Mutating an antibody Fv against an excisionase-family DNA-binding domain

The target was an excisionase-family DNA-binding domain from Roseovarius: MMNSKRKKVFFSIKEVADTLGVNERTVRRWITVGDLSGHRVGRQWRISLQDIEAFLSERYSRAHATSAKVLFWNV

The starting binder was an antibody Fv: VH: QVQLQQPGAELVMPGASVKLSCKASGYNSLFYIIHWVKQRPGEGLEWIGEIVPFLGITNDNQKFKGKATLTVDKSSSTAYMQLSSLTSEDSAVYYCARSPIVDENGGAMDYWGQGTSVTVSS VL: DIQMTQSPSSLSASLGGKVTITCKASQDISNYLAWYQHKPGKGPRLLIHYASRLRPGIPSRFSGSGSGRDYSFSISNLEPVDIATYYCLQYYGPLTFGAGTKLELK

Predicted complex (target, then binder):
């Protein structure tokens, strides 16, 4: 249980793309525009679990702010 | 392969509660929204609500407030919906479905379970 | 709540023909509109999302169009496997489905 749970601390661009169902170019664009945080280690990007969670939290909140959902759901 | 596994059928008594399960596999379910949808015999589809596993947030259709309670067990990748105070109006097929949080490839429900048929006997 | 008015409620059509189904939203939904195929005993199948984007693997004889409040869905070159009930779904706000269109063959 312990060893198979929360094994991954950092994700590559490919791993983020696979996890979120987008192509790598999309993930690179998110990093370039500043929506998704990460840092370089050599030639590789490292994106933490916290970086992914913060990004998705913002995207979910933005979707609700753009639609009528915020007016009806946050109570 | 993305799958949402639901039990086929539940037979329950009026006034009781039932807890329906939806087990996700083949993807990282933490980062996808799980929806629940009702269909009574001969009728259309009706959205019950959604849960976002990593946030623990639910958003429910007000029509189902007090009727349906959505939860998730992250360790088993299983979403649950509890239906309380069952009446014949609750006899229906109940589907779970996922949608992505990011909408670059669309934001609609793209994978569905096969549904659980709930029958509330008299 | 955003109401979706789907027309017609049922259709009869011939093999090889073309059918068109419409959905009208009670407000502008900015193309947050999907079309689903539903057959008895199975979960609904996503055909089209964002009003006009065909899901990968769905045949090109399915199409969608529209904007604002008014949306259309078409099937050309009808096949027997297309017998189903079709639903629109808006996902701009709290999710609501159209009432459905039952497609039958003549």
């Amino acid at each position: 249980m312990m060893n198979s749970k929360r094994k991954k601390v950092f994700f590559s661009i490919k791993e983020v793309a696979d996890t979120l169902g987008v192509n790598e170019r999309t993930v690179r664009r998110w990093i370039t525009v500043g929506d998704l945080s990460g840092h370089r280690v050599g030639r590789q990007w490292r994106i933490s679990l916290q970086d992914i969670e913060a990004f998705l939290s913002e995207r979910y909140s933005r979707a609700h702010a753009t639609s009528a959902k915020v007016l009806f759901w946050n109570v | 392969q993305v799958q949402l596994q639901q039990p086929g059928a539940e037979l329950v008594m009026p006034g009781a509660s039932v807890k329906l399960s939806c087990k996700a596999s083949g993807y990282n379910s933490l980062f996808y929204i799980i929806h629940w949808v009702k269909q009574r015999p001969g009728e259309g589809l009706e959205w019950i609500g959604e849960i976002v596993p990593f946030l623990g947030i639910t958003n429910d259709n007000q029509k189902f407030k007090g009727k349906a309670t959505l939860t998730v067990d992250k360790s088993s990748s299983t979403a649950y919906m509890q239906l309380s105070s069952l009446t014949s109006e609750d006899s229906a097929v109940y589907y779970c479905a996922r949608s992505p949080i990011v909408d670059e490839n669309g934001g609609a429900m793209d994978y569905w379970g096969q549904g659980t048929s709930v029958t509330v006997s008299s | 709540d955003i109401q979706m008015t789907q027309s017609p409620s049922s259709l009869s059509a011939s093999l090889g023909g073309k059918v068109t189904i419409t959905c009208k939203a009670s407000q502008d939904i900015s193309n947050y509109l999907a079309w689903y195929q539903h057959k008895p005993g199975k979960g609904p199948r996503l055909l089209i999302h964002y009003a006009s984007r065909l899901r990968p693997g769905i045949p090109s004889r399915f199409s969608g169009s529209g904007s604002g409040r008014d949306y259309s869905f078409s099937i050309s070159n009808l096949e027997p496997v297309d017998i189903a009930t079709y639903y629109c779904l808006q996902y701009y706000g709290p999710l609501t489905f159209g009432a459905g269109t039952k497609l039958e063959l003549k």

Binder residues carry the prefix H: or L: for the heavy or light chain, numbered sequentially along each, and unprefixed residues are the target's. Every structure and outcome here was computed, and nothing was measured.

The site was largely helical. It offered a hydrophobic patch around L20, L49, I52 and L56, the exposed ring of Y60, and W30 near the positive charges of R29 and R59. The heavy-chain loops made most of the starting contacts. Each variant was built on, and compared with, the best design so far, which we call the baseline.

Variant 1. We begin in CDR-L3 with L:G93Y + L:P94I, where the glycine grazed K69 and the proline grazed F72. The prediction flagged this pair as probably indistinguishable from the baseline, and it was not kept. The pose shifted and neither new side chain found a steady partner, suggesting that this edge contributed little.

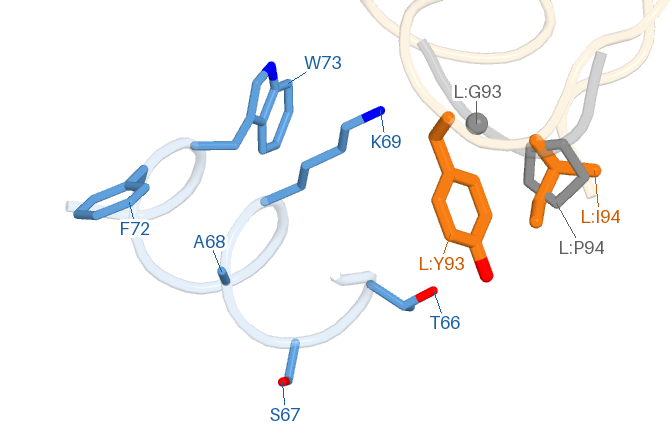
L:G93Y + L:P94I near K69 and F72, with old side chains gray, new ones orange and target residues blue. Each close-up shows one of several predicted models, with close polar atoms joined by dashes; the text follows the consensus of the predictions, so the two can differ.

Variant 2. Next came H:F54M + L:Y91R. The CDR-H2 phenylalanine rested on E53 and L56, while the CDR-L3 tyrosine only brushed K69. Given these mutations, the binder was predicted to bind far worse. In a shifted pose, the methionine traded L56 for L49 and I52, the arginine held no steady contact, and CDR-H1 lost some packing. Either mutation could have disturbed the fit.

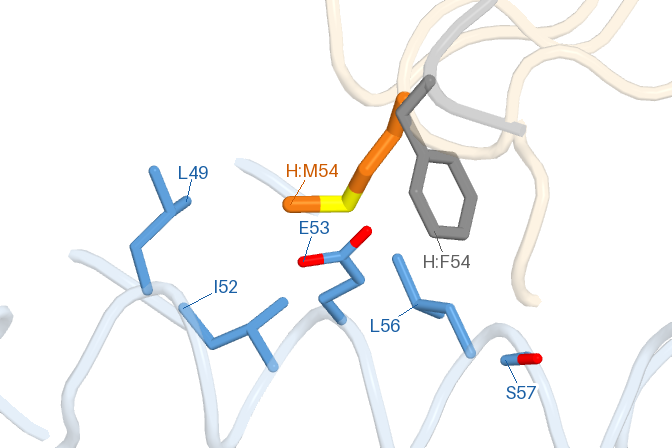
H:F54M with L49, I52, E53 and L56.

Variant 3. H:F31L + H:I101L changed two hydrophobic contacts. In CDR-H1, H:F31 spanned T19, L20, L49, I52, E53 and L56; in CDR-H3, H:I101 lay against L56 and Y60. The computed outcome was a far looser binder. No reliable pose emerged, so we can only infer that side-chain shape mattered at one or both positions.

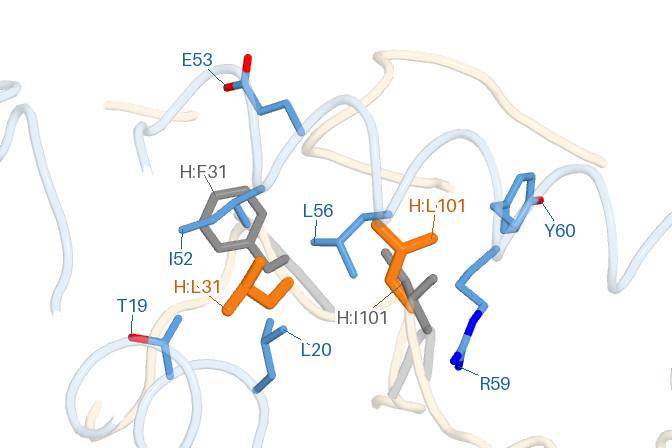
H:F31L + H:I101L laid onto the baseline pose, with L20, I52, L56 and Y60.

Variant 4. In H:N59L + H:V102W, the CDR-H2 asparagine had hydrogen-bonded to Y60 and touched H64, and the CDR-H3 valine had nestled against W30 and F55. Introducing the pair sharply lowered predicted affinity. Again the complex could not be placed with confidence. Leucine cannot make that side-chain hydrogen bond, and tryptophan may have been too bulky for the valine's space.

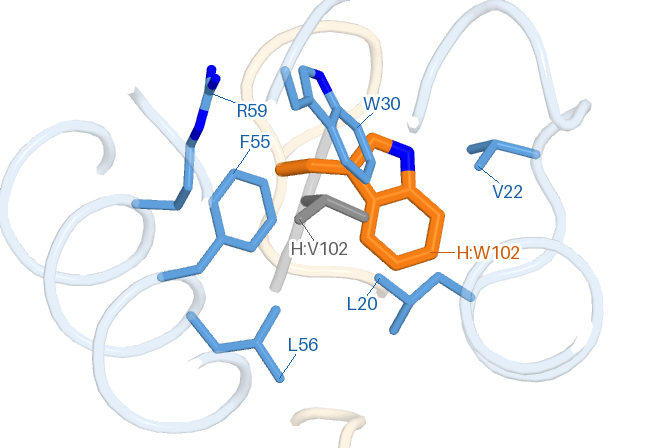
H:V102W with W30, F55 and L56.

Variant 5. H:F31I + H:L55Y replaced the ring on the hydrophobic patch and a CDR-H2 leucine that leaned on S57. The model flagged this variant as probably far looser than the baseline. It gave no trustworthy pose. Removing the H:F31 ring was a plausible cause, shared with variant 3, but the larger tyrosine might also have interfered.

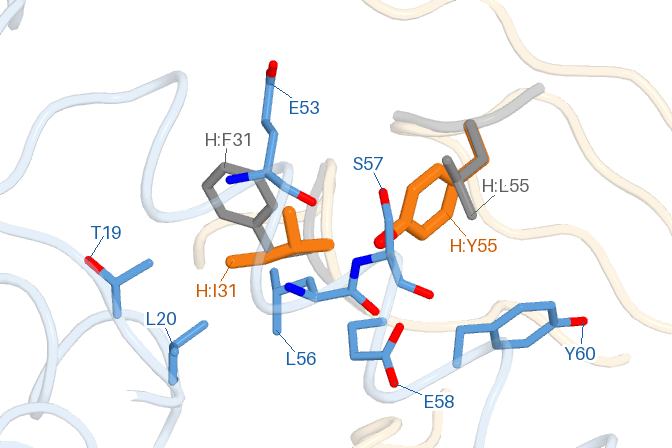
H:F31I + H:L55Y laid onto the baseline pose, with L20, L56, S57 and Y60.

Variant 6. H:N28D + H:G56D added two negative charges. The CDR-H1 asparagine had touched T19, and the CDR-H2 glycine had no steady partner. With these mutations the binder was expected to bind better, and this became the baseline. H:D28 hydrogen-bonded to N3, while H:D56 stayed out of steady contact. As the pose shifted, H:F54 reached L49 and I52, H:L55 reached L56, and H:F31 left E53. Acidic residues may have suited the target's basic N-terminal stretch, though neither mutation can be credited alone.

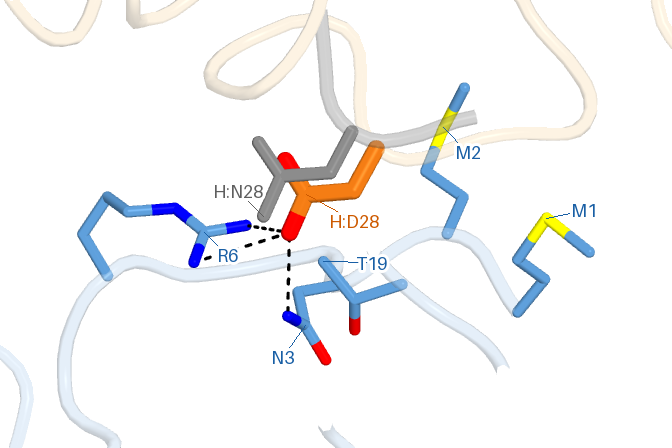
H:N28D with N3, R6 and T19.

Variant 7. Now consider H:E50P + L:Y92H. The CDR-H2 glutamate hydrogen-bonded to Y60, and the CDR-L3 tyrosine packed on T66 and made backbone hydrogen bonds with T66 and S67. The computed result was a binder likely looser than the baseline. The pose moved, leaving proline just brushing Y60 and histidine grazing A63 and T66. Lost hydrogen bonds offered a likely explanation, and proline may also have strained its strand.

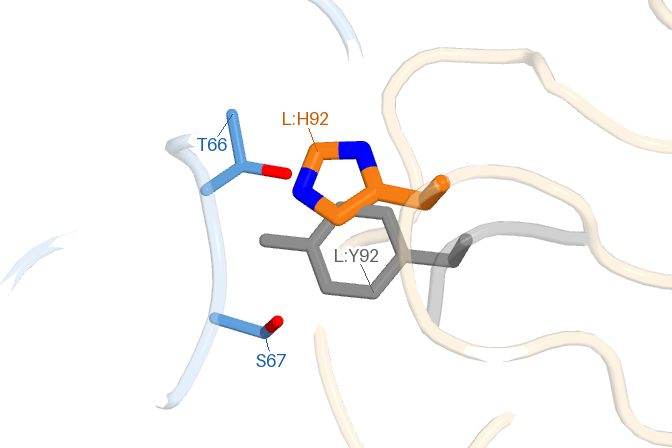
L:Y92H with T66 and S67.

Variant 8. H:E104D shortened a CDR-H3 side chain that packed on T26 and W30, hydrogen-bonded to W30 and formed a salt bridge with R59. Introducing it lowered predicted affinity. Yet aspartate kept all those contacts and added a salt bridge with R29, so the contacts did not explain the result. Perhaps its shorter reach forced the accompanying shift in pose.

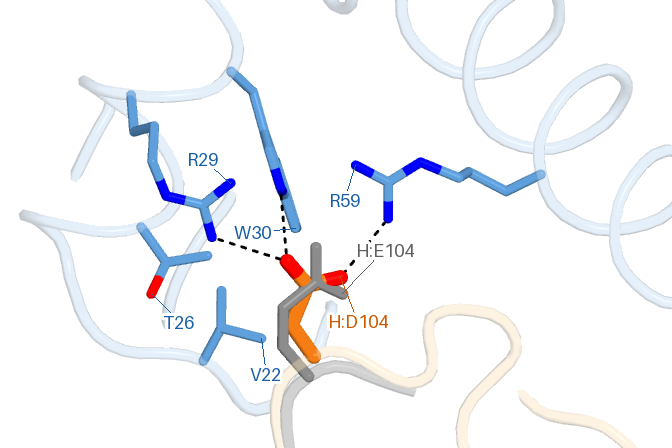
H:E104D with T26, R29, W30 and R59.

Variant 9. H:V52L + H:L55Q altered CDR-H2, where the valine packed on Y60 and the leucine now covered L56, S57 and Y60. The pair was flagged as probably far looser in the prediction. H:L52 still met Y60, but H:Q55 made only a hydrogen bond to S57. H:F54 lost L49 and I52, and H:I57 lost Y60. One polar contact apparently could not replace that packing, although the larger H:L52 may have contributed.

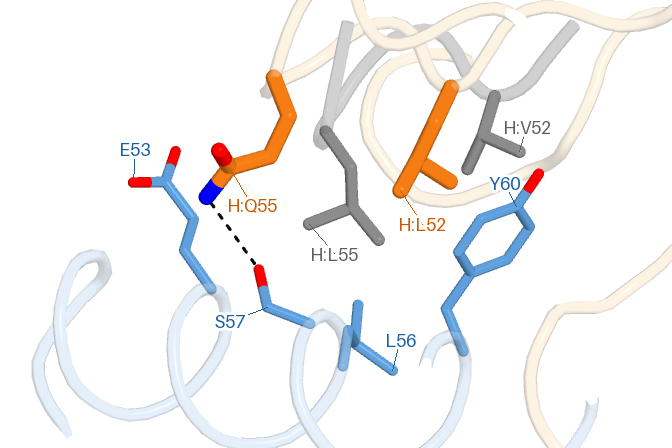
H:V52L + H:L55Q with L56, S57 and Y60.

Variant 10. H:I34M + L:R53I changed residues in CDR-H1 and CDR-L2 that had no steady target contact. Given this pair, the binder was predicted to bind better, and both mutations were carried forward. Neither new residue engaged the target, so any reason is speculative. Methionine might have adjusted the support beneath CDR-H1, or losing a positive charge might have suited a basic target.

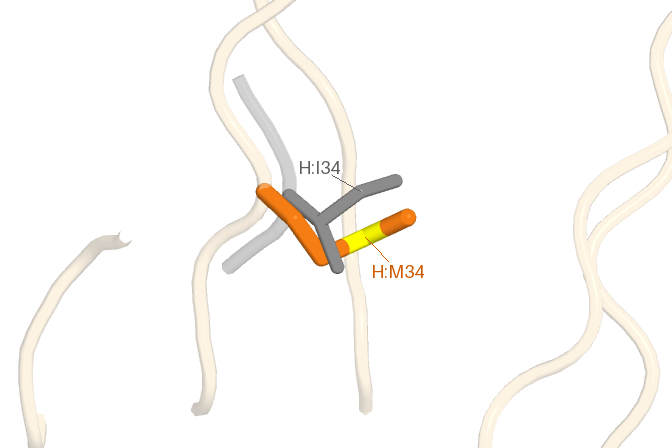
H:I34M, with no target residue close enough to be drawn.

Variant 11. H:F54L replaced the ring that by now touched L49, I52, E53 and L56. The computed outcome was a tighter binder, which became the baseline. Leucine retained only E53 and L56, and H:L55 lost L56, but H:E50 gained a hydrogen bond to H64. A compact, branched side chain may have seated the loop more comfortably, despite touching less of the target.

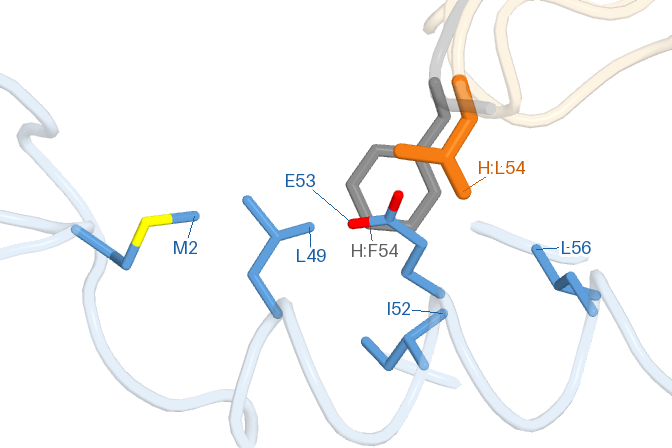
H:F54L with L49, I52, E53 and L56.

Variant 12. H:F31Y + H:N105Y introduced two tyrosines. The phenylalanine sat among F11, T19, L20, L49 and I52, and the CDR-H3 asparagine hydrogen-bonded to the backbone of G21. Introducing them greatly reduced predicted affinity. H:Y31 kept its partners except F11, H:Y105 had no steady contact, and the shifted pose rearranged packing elsewhere. A hydroxyl in a hydrophobic patch, the lost hydrogen bond, or both could have been responsible.

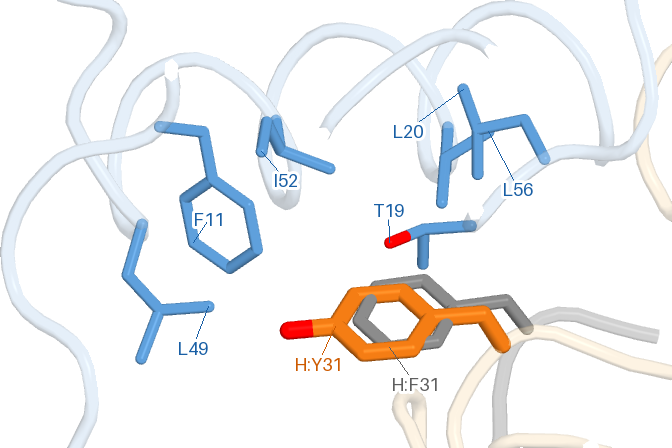
H:F31Y with F11, L20, L49 and I52.

Variant 13. L:G93P stiffened CDR-L3 at a glycine with no steady partner. The model flagged it as probably on par with the baseline, which stayed unchanged. Proline packed on H64, but the pose shifted and H:N59 lost its contact with W73. The gain and loss may have cancelled.

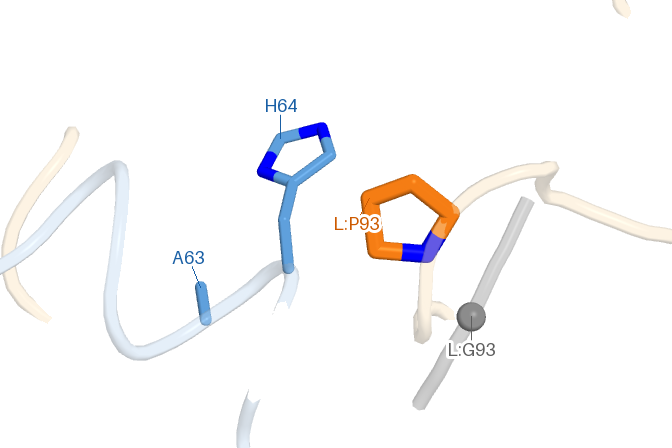
L:G93P with A63 and H64, the baseline binder laid onto the new pose.

Variant 14. In H:L54M + H:E104Q, the leucine had touched E53 and L56, and the glutamate had engaged T26, W30 and R59. With these mutations the binder was expected to bind worse. In the shifted pose, methionine kept only E53, and glutamine merely brushed R29. Losing the charge, and with it the salt bridge, was a plausible cause, though the methionine may have shared the blame.

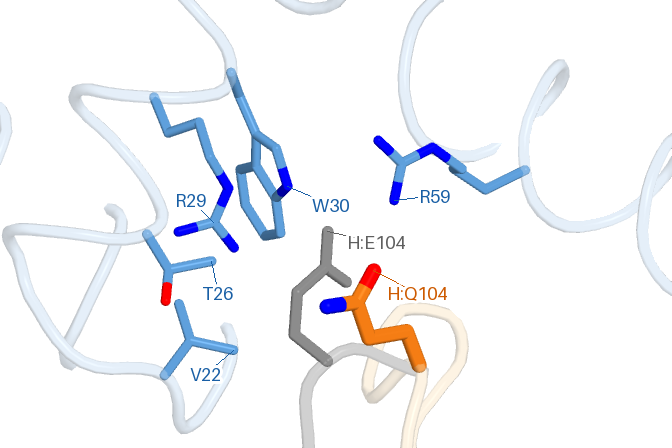
H:E104Q with T26, R29, W30 and R59.

Variant 15. H:L55H replaced the leucine lying against S57 and Y60. The computed outcome was a binder likely far looser than the baseline. The pose moved, and histidine kept S57 but lost Y60. This single mutation suggested that aliphatic packing mattered here, consistent with the variants carrying tyrosine or glutamine.

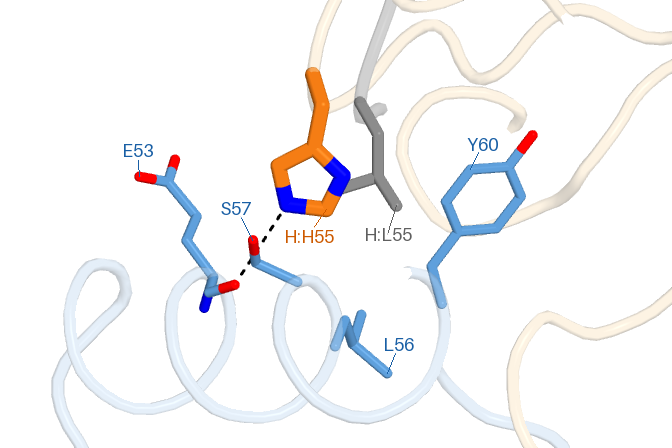
H:L55H with L56, S57 and Y60.

The best design was therefore variant 11, carrying H:N28D + H:I34M + H:F54L + H:G56D + L:R53I. It was predicted to bind far better than the start, with a confidently modelled interface.

Its sequence was: VH: QVQLQQPGAELVMPGASVKLSCKASGYDSLFYIMHWVKQRPGEGLEWIGEIVPLLDITNDNQKFKGKATLTVDKSSSTAYMQLSSLTSEDSAVYYCARSPIVDENGGAMDYWGQGTSVTVSS VL: DIQMTQSPSSLSASLGGKVTITCKASQDISNYLAWYQHKPGKGPRLLIHYASILRPGIPSRFSGSGSGRDYSFSISNLEPVDIATYYCLQYYGPLTFGAGTKLELK

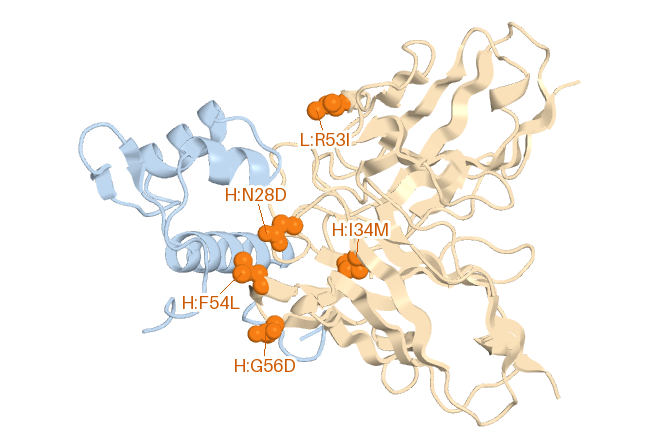
The final complex, with the target pale blue, the binder pale orange and side chains that differ from the start as orange spheres.

So what did this target want? The predictions favored hydrophobic side chains of particular shapes: phenylalanine at H:31 against F11, L20, L49 and I52, leucine at H:54 on E53 and L56, and leucine at H:55 on S57 and Y60. They also favored keeping H:V52 and H:I101 against Y60, and H:V102 against W30 and F55. The preferred polar anchors were H:E104 reaching W30 and R59, H:E50 bonding to Y60 and H64, and H:N105 bonding to the G21 backbone. At the margins, they favored the two added aspartates together, and H:M34 paired with L:I53.

The clearest things to avoid, by these predictions, were histidine at H:55 and a shortened acid at H:104. Replacing H:F31, enlarging H:V102 or removing polar anchors also fared poorly, though only alongside other mutations. Changes at L:93 brought no predicted gain, and extra contacts alone did not reliably mean tighter predicted binding.